Researcher: The target is ADP-ribosylation/crystallin J1 from Mesorhizobium.

Target sequence: MSESKPTVTLWRPVGPRELKLIQASGMQAFPPRLPEQPIFYPVTTEAYAVQIARDWNVPASGSGFVTRFDVLKSFLDRYRVEHAGSKAHLEYWIPAEDLPEFNKAIVGKIEVTAAFGKDAKTSG

Starting minibinder: GPLPARLSIFPYEEKKNKKGEIIIKFYYTAAYRDEKGNIKALKGEGTVLKKDYKPKYIFLKIIKKKYKVNLKYVPQN

Computed backbone of the complex, before any changes:
């Protein structure tokens, strides 16, 4: 749908490999999940995404990035917001098979809003 | 065999107990697809001594003891 429809802003922390694939899509799509990754996890706040990028992606992959994007509300209304243990940790759980439709529901481009990593913040 | 799961642990508090030991309080989530293809969640809180804070091991221990489901850790976001 190309008309101006309601959207929801979401964030996703990514590592360097996932970011390269997003870049290859023209900043328009997240890459497919691996078979062992049955769920795609966008989060509802930048602070939560920052926490994951800094505390998980950097140790795991050397760097971490926070992406920000808008998604059609009509698509997201099919899913509940999930608590990952607290009110500060709200996310969506998008089945991997729904990721192609999720990507089509992104309005505009995926933007990088924060970066963490090896040069300034890693101890390795 | 064990079902692949995203296992997440979120420490939210460190404090000293009465013995002077540092304890960590944390939230955890395990998300996985069951044998029928349905997405499932295991969620909760825990406490551990800081010296024993090993997130992957803690998750596997909790999952085995509390939930009676055989999960395999997948290191990913």
């Amino acid at each position: 749908m190309s008309e101006s429809k309601p959207t929801v802003t979401l964030w996703r922390p990514v590592g360097p490999r996932e970011l390269k694939l997003i870049q290859a899509s023209g900043m328009q799509a997240f890459p497919p999940r691996l078979p062992e990754q049955p769920i795609f996890y966008p989060v509802t706040t930048e602070a939560y995404a920052v926490q994951i990028a800094r505390d998980w992606n950097v140790p795991a992959s050397g760097s971490g990035f926070v992406t920000r994007f808008d998604v059609l509300k009509s698509f997201l209304d099919r899913y509940r917001v999930e608590h990952a243990g607290s009110k500060a940790h709200l996310e969506y759980w998008i089945p991997a098979e729904d990721l192609p439709e999720f990507n089509k529901a992104i309005v505009g481009k995926i933007e990088v809003t924060a970066a963490f990593g090896k040069d300034a913040k890693t101890s390795g | 065999g064990p079902l692949p799961a995203r296992l997440s642990i979120f420490p939210y508090e460190e404090k000293k107990n009465k013995k002077g030991e540092i304890i960590i309080k944390f939230y955890y989530t395990a998300a996985y697809r069951d044998e029928k293809g349905n997405i499932k969640a295991l969620k909760g809180e825990g406490t551990v001594l800081k010296k024993d804070y090993k997130p992957k091991y803690i998750f596997l221990k909790i999952i085995k003891k509390k939930y009676k489901v055989n999960l395999k850790y997948v290191p990913q976001n």

Modeller: Every structure and binding effect discussed here is predicted, and none is measured.

Researcher: Is the binder's Arg6Phe variant stronger or weaker than the starting design, our first reference?

Modeller: Weaker, by prediction. Binder Arg6, on the first strand, lies against target Tyr41 and forms a salt bridge with target Glu91. Phenylalanine cannot pair with that charge, which may explain the decline, but this design has no reliable placement on the target to examine.

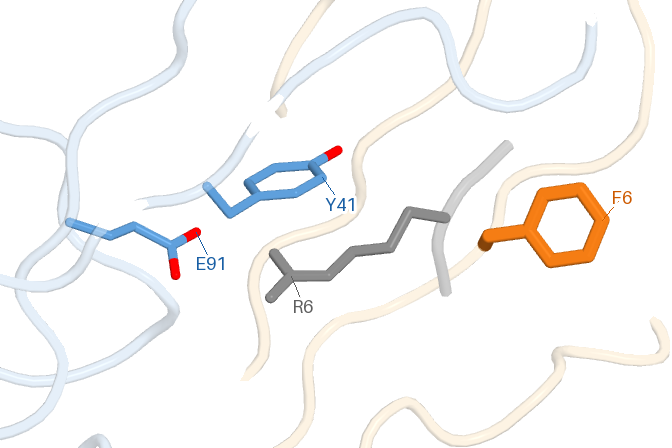
Arg6Phe is laid onto the earlier design's pose, with the old side chain in gray, the new one in orange and target Tyr41 and Glu91 in blue. Throughout, dashed lines are the polar contacts of just the one model drawn; some don't hold up in repeat predictions, and the text doesn't count them.

Researcher: Is Ala41Phe an upgrade?

Modeller: No, a predicted downgrade. Binder Ala41, on the third strand, rests its methyl group against target Trp93. With phenylalanine, no dependable binding arrangement emerges. The space beside the tryptophan may be too tight for a ring.

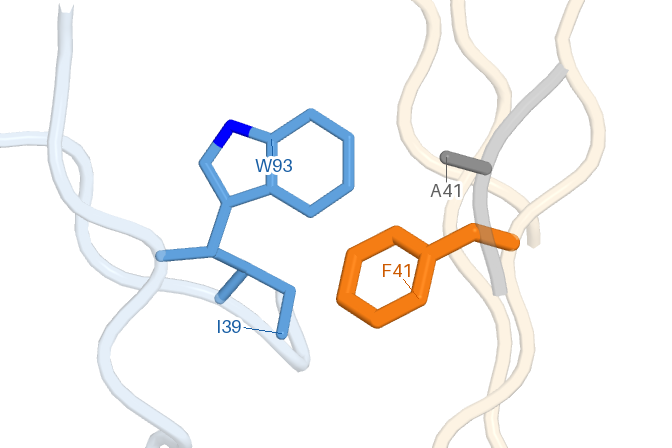
Ala41Phe is shown with target Ile39 and Trp93.

Researcher: Should I expect Ala31Met to boost binding?

Modeller: No, expect a decline. Binder Ala31, on the second strand, touches target Tyr41 and Trp93. Where the methionine design would sit is uncertain, so I can only infer that a long side chain crowds these aromatic residues.

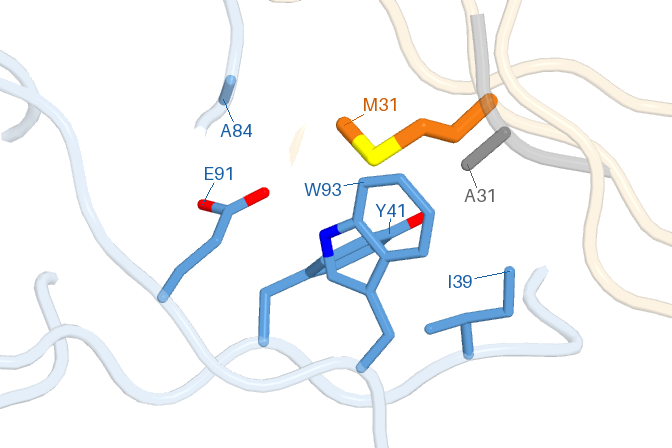
Ala31Met is shown among target Ile39, Tyr41, Ala84, Glu91 and Trp93.

Researcher: How does Ile22Lys compare with the reference in affinity?

Modeller: It is predicted to outperform it by a wide margin, and it becomes the new reference. Binder position 22 is on the second strand, and neither residue there keeps in contact with the target. Elsewhere, binder Pro4 now touches target Pro38, binder Arg33 touches target Ile39, and binder Thr29 hydrogen-bonds to the backbone of target Ala84. Lysine might suit the binder's own surface better, but the contacts do not explain how the effect reaches the interface.

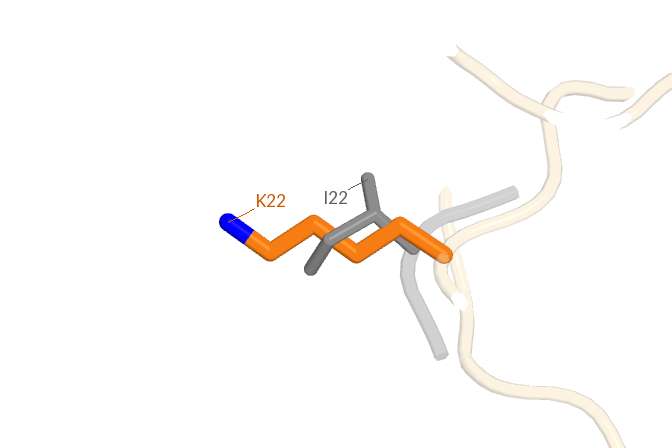
Ile22Lys is shown with no target residue near enough to be drawn.

Researcher: With Lys22 carried forward, is the Ala41Thr design a stronger or weaker binder?

Modeller: Much weaker, as modelled. Alanine sits against target Trp93, whereas the threonine design cannot be placed with confidence. Since both this modest, branched side chain and the large phenylalanine do worse, there is probably little spare room here.

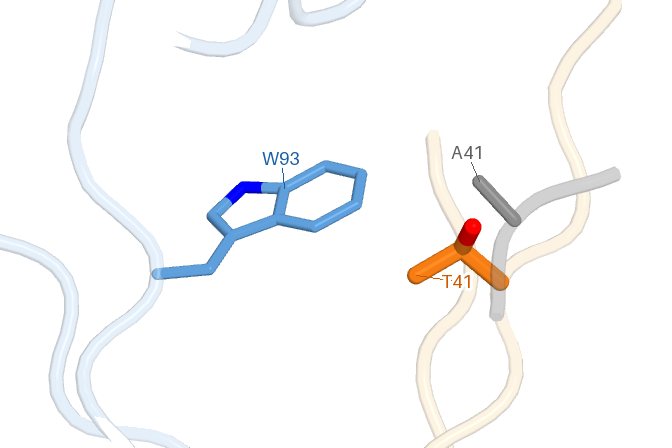
Ala41Thr is shown beside target Trp93.

Researcher: Is Phe10Val an upgrade?

Modeller: No, a large predicted downgrade. Binder Phe10, on the first strand, nestles among target Tyr48, Ala84, Gly85 and His89, while valine reaches only His89. Binder Thr29 also loses its hydrogen bond to target Ala84, and binder Arg33 parts from target Ile39. Valine is hydrophobic too, but seems too short to cover this patch.

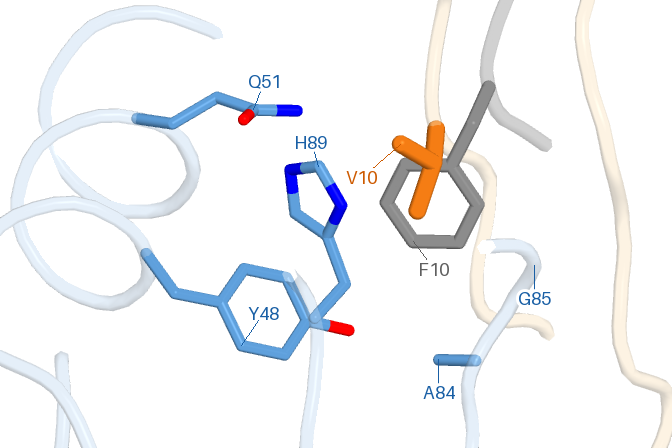
Phe10Val is shown with target Tyr48, Gln51, Ala84, Gly85 and His89.

Researcher: Should I expect a boost from the binder's Arg33Val?

Modeller: No, expect a steep decline. This second-strand arginine lies along target Pro38, Ile39 and Pro95, hydrogen-bonds to the Pro38 backbone and forms a salt bridge with target Glu97. Valine retains only the packing with Pro38 and Ile39, and the hydrogen bond from binder Thr29 moves from target Ala84 to Gly85. Losing arginine's reach and charged tip is the likely cost.

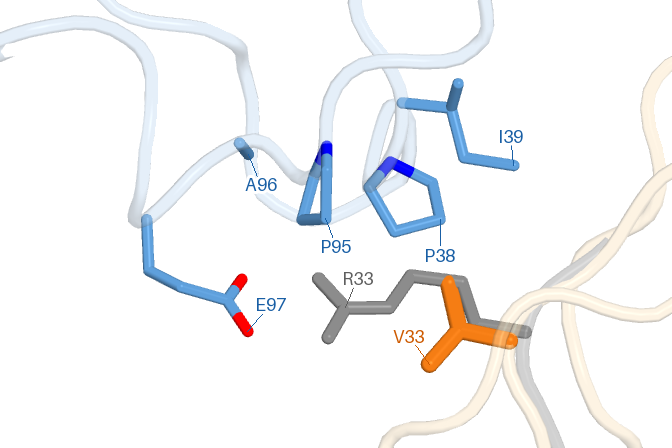
Arg33Val is shown with target Pro38, Ile39, Pro95 and Glu97.

Researcher: I would like to know how Thr29Val compares with the reference.

Modeller: Its predicted affinity falls far short. Binder Thr29, on the second strand, touches target Ala84 and Trp93 and hydrogen-bonds to the Ala84 backbone. Valine has nearly the same shape and keeps the packing, but has a methyl in place of the hydroxyl and loses the bond. That suggests the hydroxyl matters, and a contact gained between binder Ala31 and target Tyr41 does not compensate.

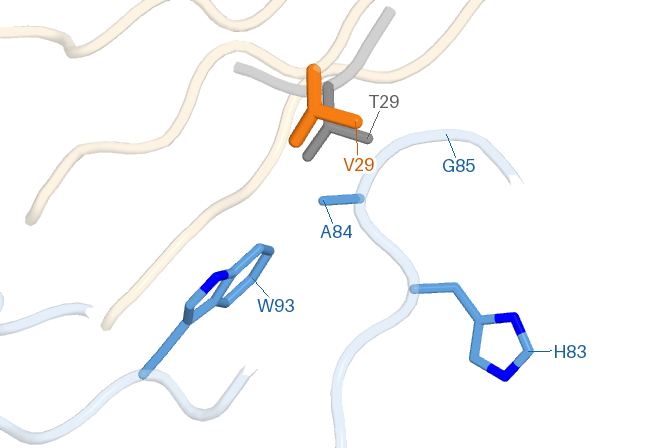
Thr29Val is shown with target His83, Ala84, Gly85 and Trp93.

Researcher: Does Arg33Asn make the binder stronger or weaker?

Modeller: Much weaker, in the prediction. No trustworthy pose emerges, so its contacts are unknown. Asparagine can form hydrogen bonds, but it is short and neutral, and presumably cannot link the target's Pro38 backbone and Glu97 as arginine does.

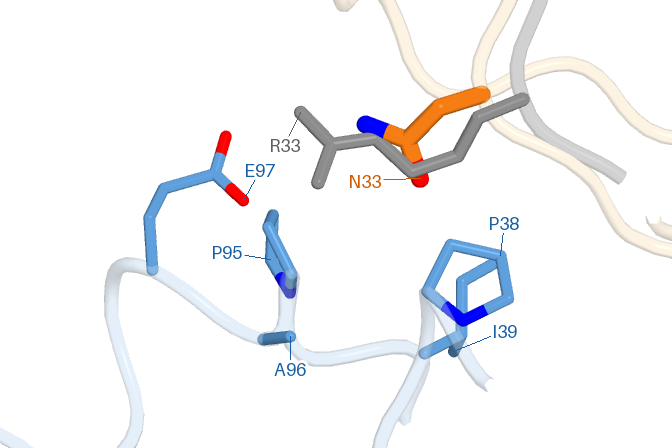
Arg33Asn is shown with target Pro38, Ile39, Pro95 and Glu97.

Researcher: Is Arg6Phe an upgrade now that the reference carries Lys22?

Modeller: No, it is modelled as a large downgrade. The ring touches target Ile39 and Tyr41, but the salt bridge to target Glu91 is gone and the binder shifts. Binder Ser8 now hydrogen-bonds to Glu91, while binder Ile9 and Pro11 meet target Trp56 and Gln51, respectively. In exchange, binder Pro4 leaves target Pro38, binder Phe10 leaves target Gly85, and binder Thr29 loses its bond to target Ala84. The salt bridge may help hold the binder in register.

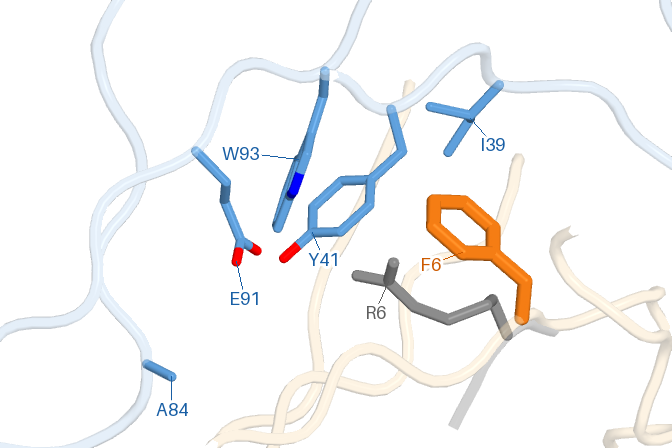
Arg6Phe is shown with target Ile39, Tyr41, Ala84, Glu91 and Trp93.

Researcher: Should I expect Phe10Thr to boost binding?

Modeller: No, expect a sharp drop. Threonine touches target Gly85, Ser86 and His89 and hydrogen-bonds to His89, but gives up the ring's contacts with target Tyr48 and Ala84. Binder Arg33 loses its bond to target Pro38 and its contact with Pro95, and binder Thr29 switches its bond from target Ala84 to Gly85. Binder Ser8 gains contact with target Ala84, and binder Asn77 bonds to the backbone of target Pro13. As with valine, a small side chain apparently cannot replace the broad ring.

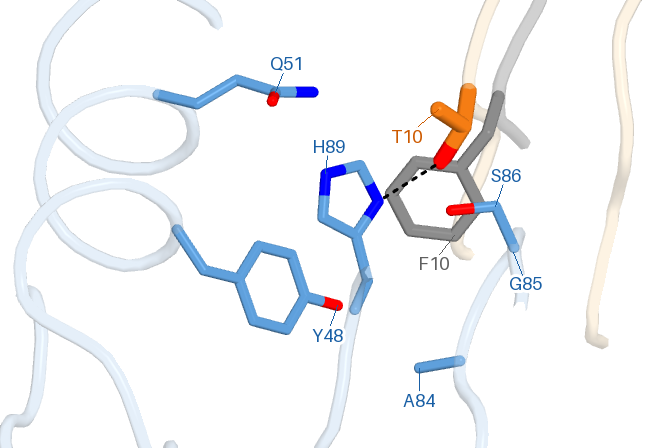
Phe10Thr is shown with target Tyr48, Ala84, Gly85, Ser86 and His89.

Researcher: How does Tyr27Ser compare with the reference in affinity?

Modeller: It is predicted to fall short. Binder Tyr27, on the second strand, lies over the target's loop at Gly85 and Ser86. Serine trades that packing for a hydrogen bond to the Gly85 backbone. Glycine leaves its backbone open to a flat ring, and that coverage seems worth more than the new bond.

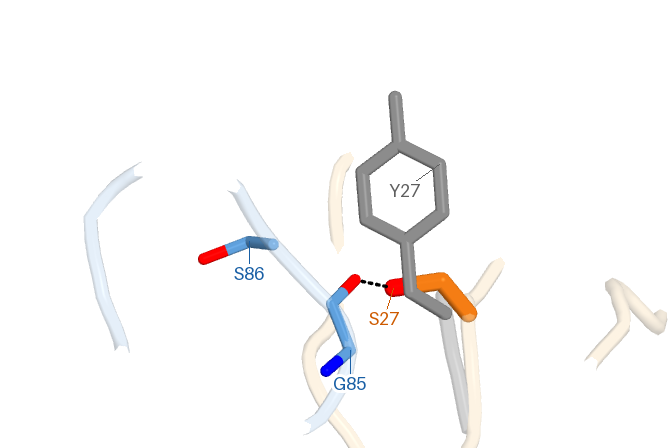
Tyr27Ser is shown beside target Gly85 and Ser86.

Researcher: Is the Arg33Met design a stronger or weaker binder?

Modeller: Weaker, as computed. Methionine still touches target Pro38 and Pro95, but lacks the contact with target Ile39, the backbone hydrogen bond and the salt bridge to target Glu97. The decline is smaller than with valine or asparagine, perhaps because its long chain imitates arginine's nonpolar stem. Both length and the charged tip appear to contribute.

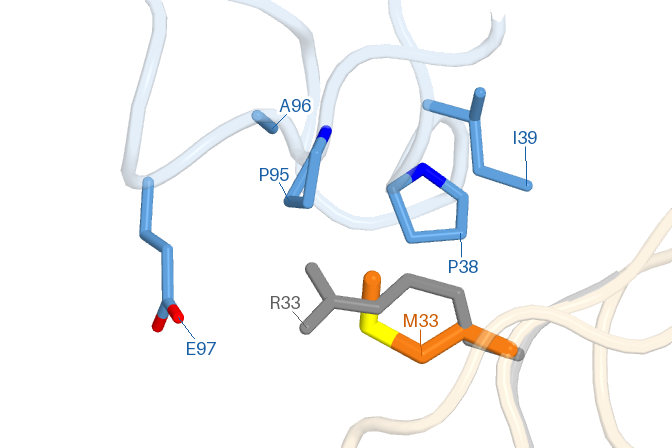
Arg33Met is shown with target Pro38, Ile39, Pro95 and Glu97.

Researcher: Is Arg6Leu an upgrade?

Modeller: No, a large downgrade is predicted. Leucine sits against target Ile39 and Tyr41, with no salt bridge to Glu91. Binder Val74 and Gln76 pick up target Glu36 and Tyr41, respectively, but binder Arg33 leaves target Pro95, and the backbone of binder Asn77 loses its bond to the target's own Arg33. Together with phenylalanine, this suggests that hydrophobic packing cannot stand in for the charge pair.

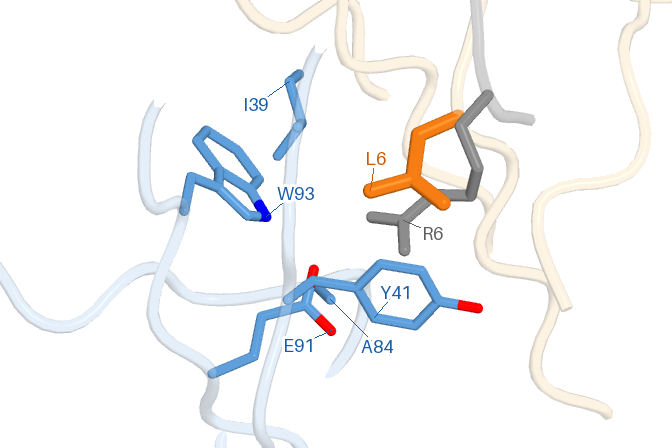
Arg6Leu is shown with target Ile39, Tyr41, Ala84, Glu91 and Trp93.

Researcher: Should I expect Pro4Lys to boost binding?

Modeller: No, expect a decline. At this position on the binder's first strand, both residues touch target Glu36 and Pro38, and lysine forms no salt bridge with the glutamate. The contacts leave the result unexplained, though proline's rigidity may help steady the strand.

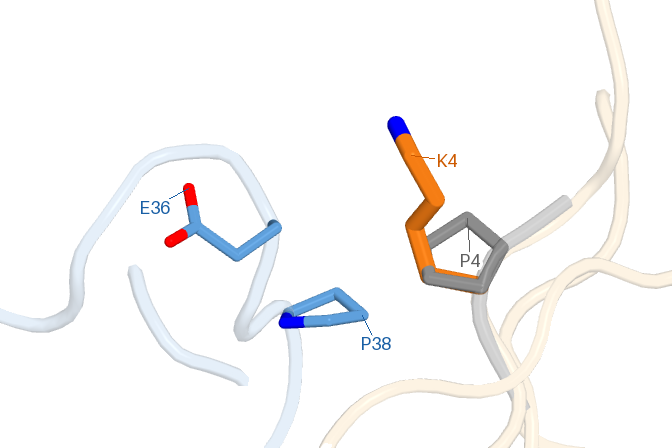
Pro4Lys is shown beside target Glu36 and Pro38.

Researcher: Where does Ala31Ser stand against the reference in affinity?

Modeller: It is predicted to outperform the reference, and takes its place. In the Lys22 design, binder Ala31 touches only target Trp93. Serine keeps that contact and adds a hydrogen bond to target Tyr41. It is probably small enough to fit where methionine seems not to, while offering the tyrosine a polar partner.

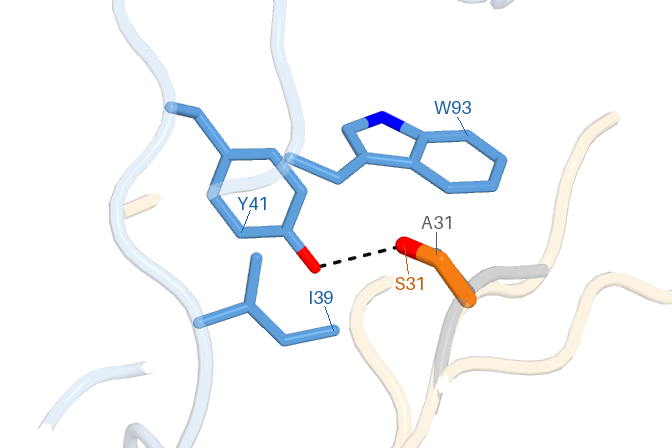
Ala31Ser is shown with target Ile39, Tyr41 and Trp93.

Researcher: With Lys22 and Ser31 in place, does Lys43Ser give a stronger or weaker binder?

Modeller: Neither, it is predicted to be about on par, and the reference stays. Binder Lys43, on the third strand, hydrogen-bonds to the backbone of target His83, whereas serine makes no lasting contact. Meanwhile, binder Lys72 gains a salt bridge with target Glu36. Either the lost bond matters little or the new pairing offsets it.

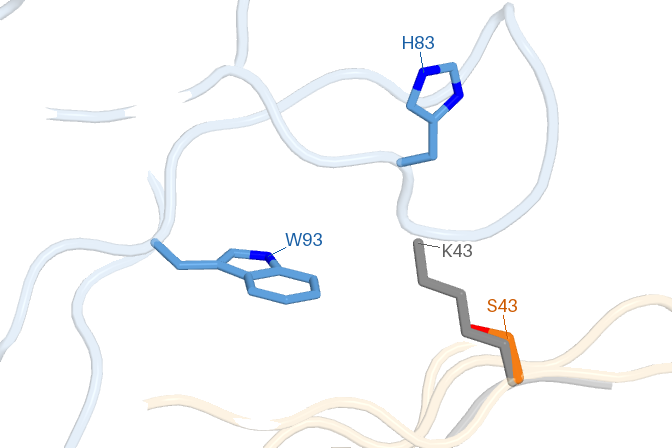
Lys43Ser is shown with target His83 and Trp93.

Researcher: Which design is best overall?

Modeller: The one carrying Ile22Lys and Ala31Ser. It is predicted to bind far better than the starting design, and its interface is modelled with confidence.

Final sequence: GPLPARLSIFPYEEKKNKKGEKIIKFYYTASYRDEKGNIKALKGEGTVLKKDYKPKYIFLKIIKKKYKVNLKYVPQN

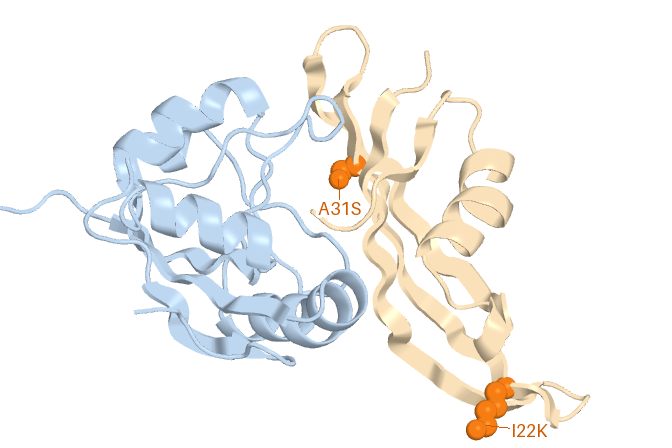
The whole final complex is shown with the target in pale blue, the binder in pale orange and the side chains from Ile22Lys and Ala31Ser as orange spheres.

Researcher: What does this target want from a binder?

Modeller: The predictions favor a face of strands with small side chains against target Trp93. That means alanine at binder position 41, threonine at 29 to bond with the backbone of target Ala84, and serine at 31 to bond with target Tyr41.

Around them, they favor long, charged or aromatic side chains. Binder Arg6 and Arg33 pair with target Glu91 and Glu97, respectively, while also packing against the surface. Binder Phe10 spans the patch between target Tyr48 and His89, and tyrosine is preferred to serine at binder position 27. Proline is favored at binder position 4 and lysine at 22, though their direct contacts do not say why.

In the final model, binder Ile39 also touches target Ile39, Trp93 and Pro95, and the binder's tail, Pro75 to Asn77, meets target Arg12, Arg33, Gln37, Ile52 and Trp56, but no mutation tests these positions. Binder position 43 tolerates serine.

The predictions argue against adding bulk at binder position 41, placing a long side chain at 31, removing the hydroxyl at 29, shrinking the rings at 10 and 27, or replacing the arginines at 6 and 33 with neutral residues, even when the replacement brings new contacts of its own.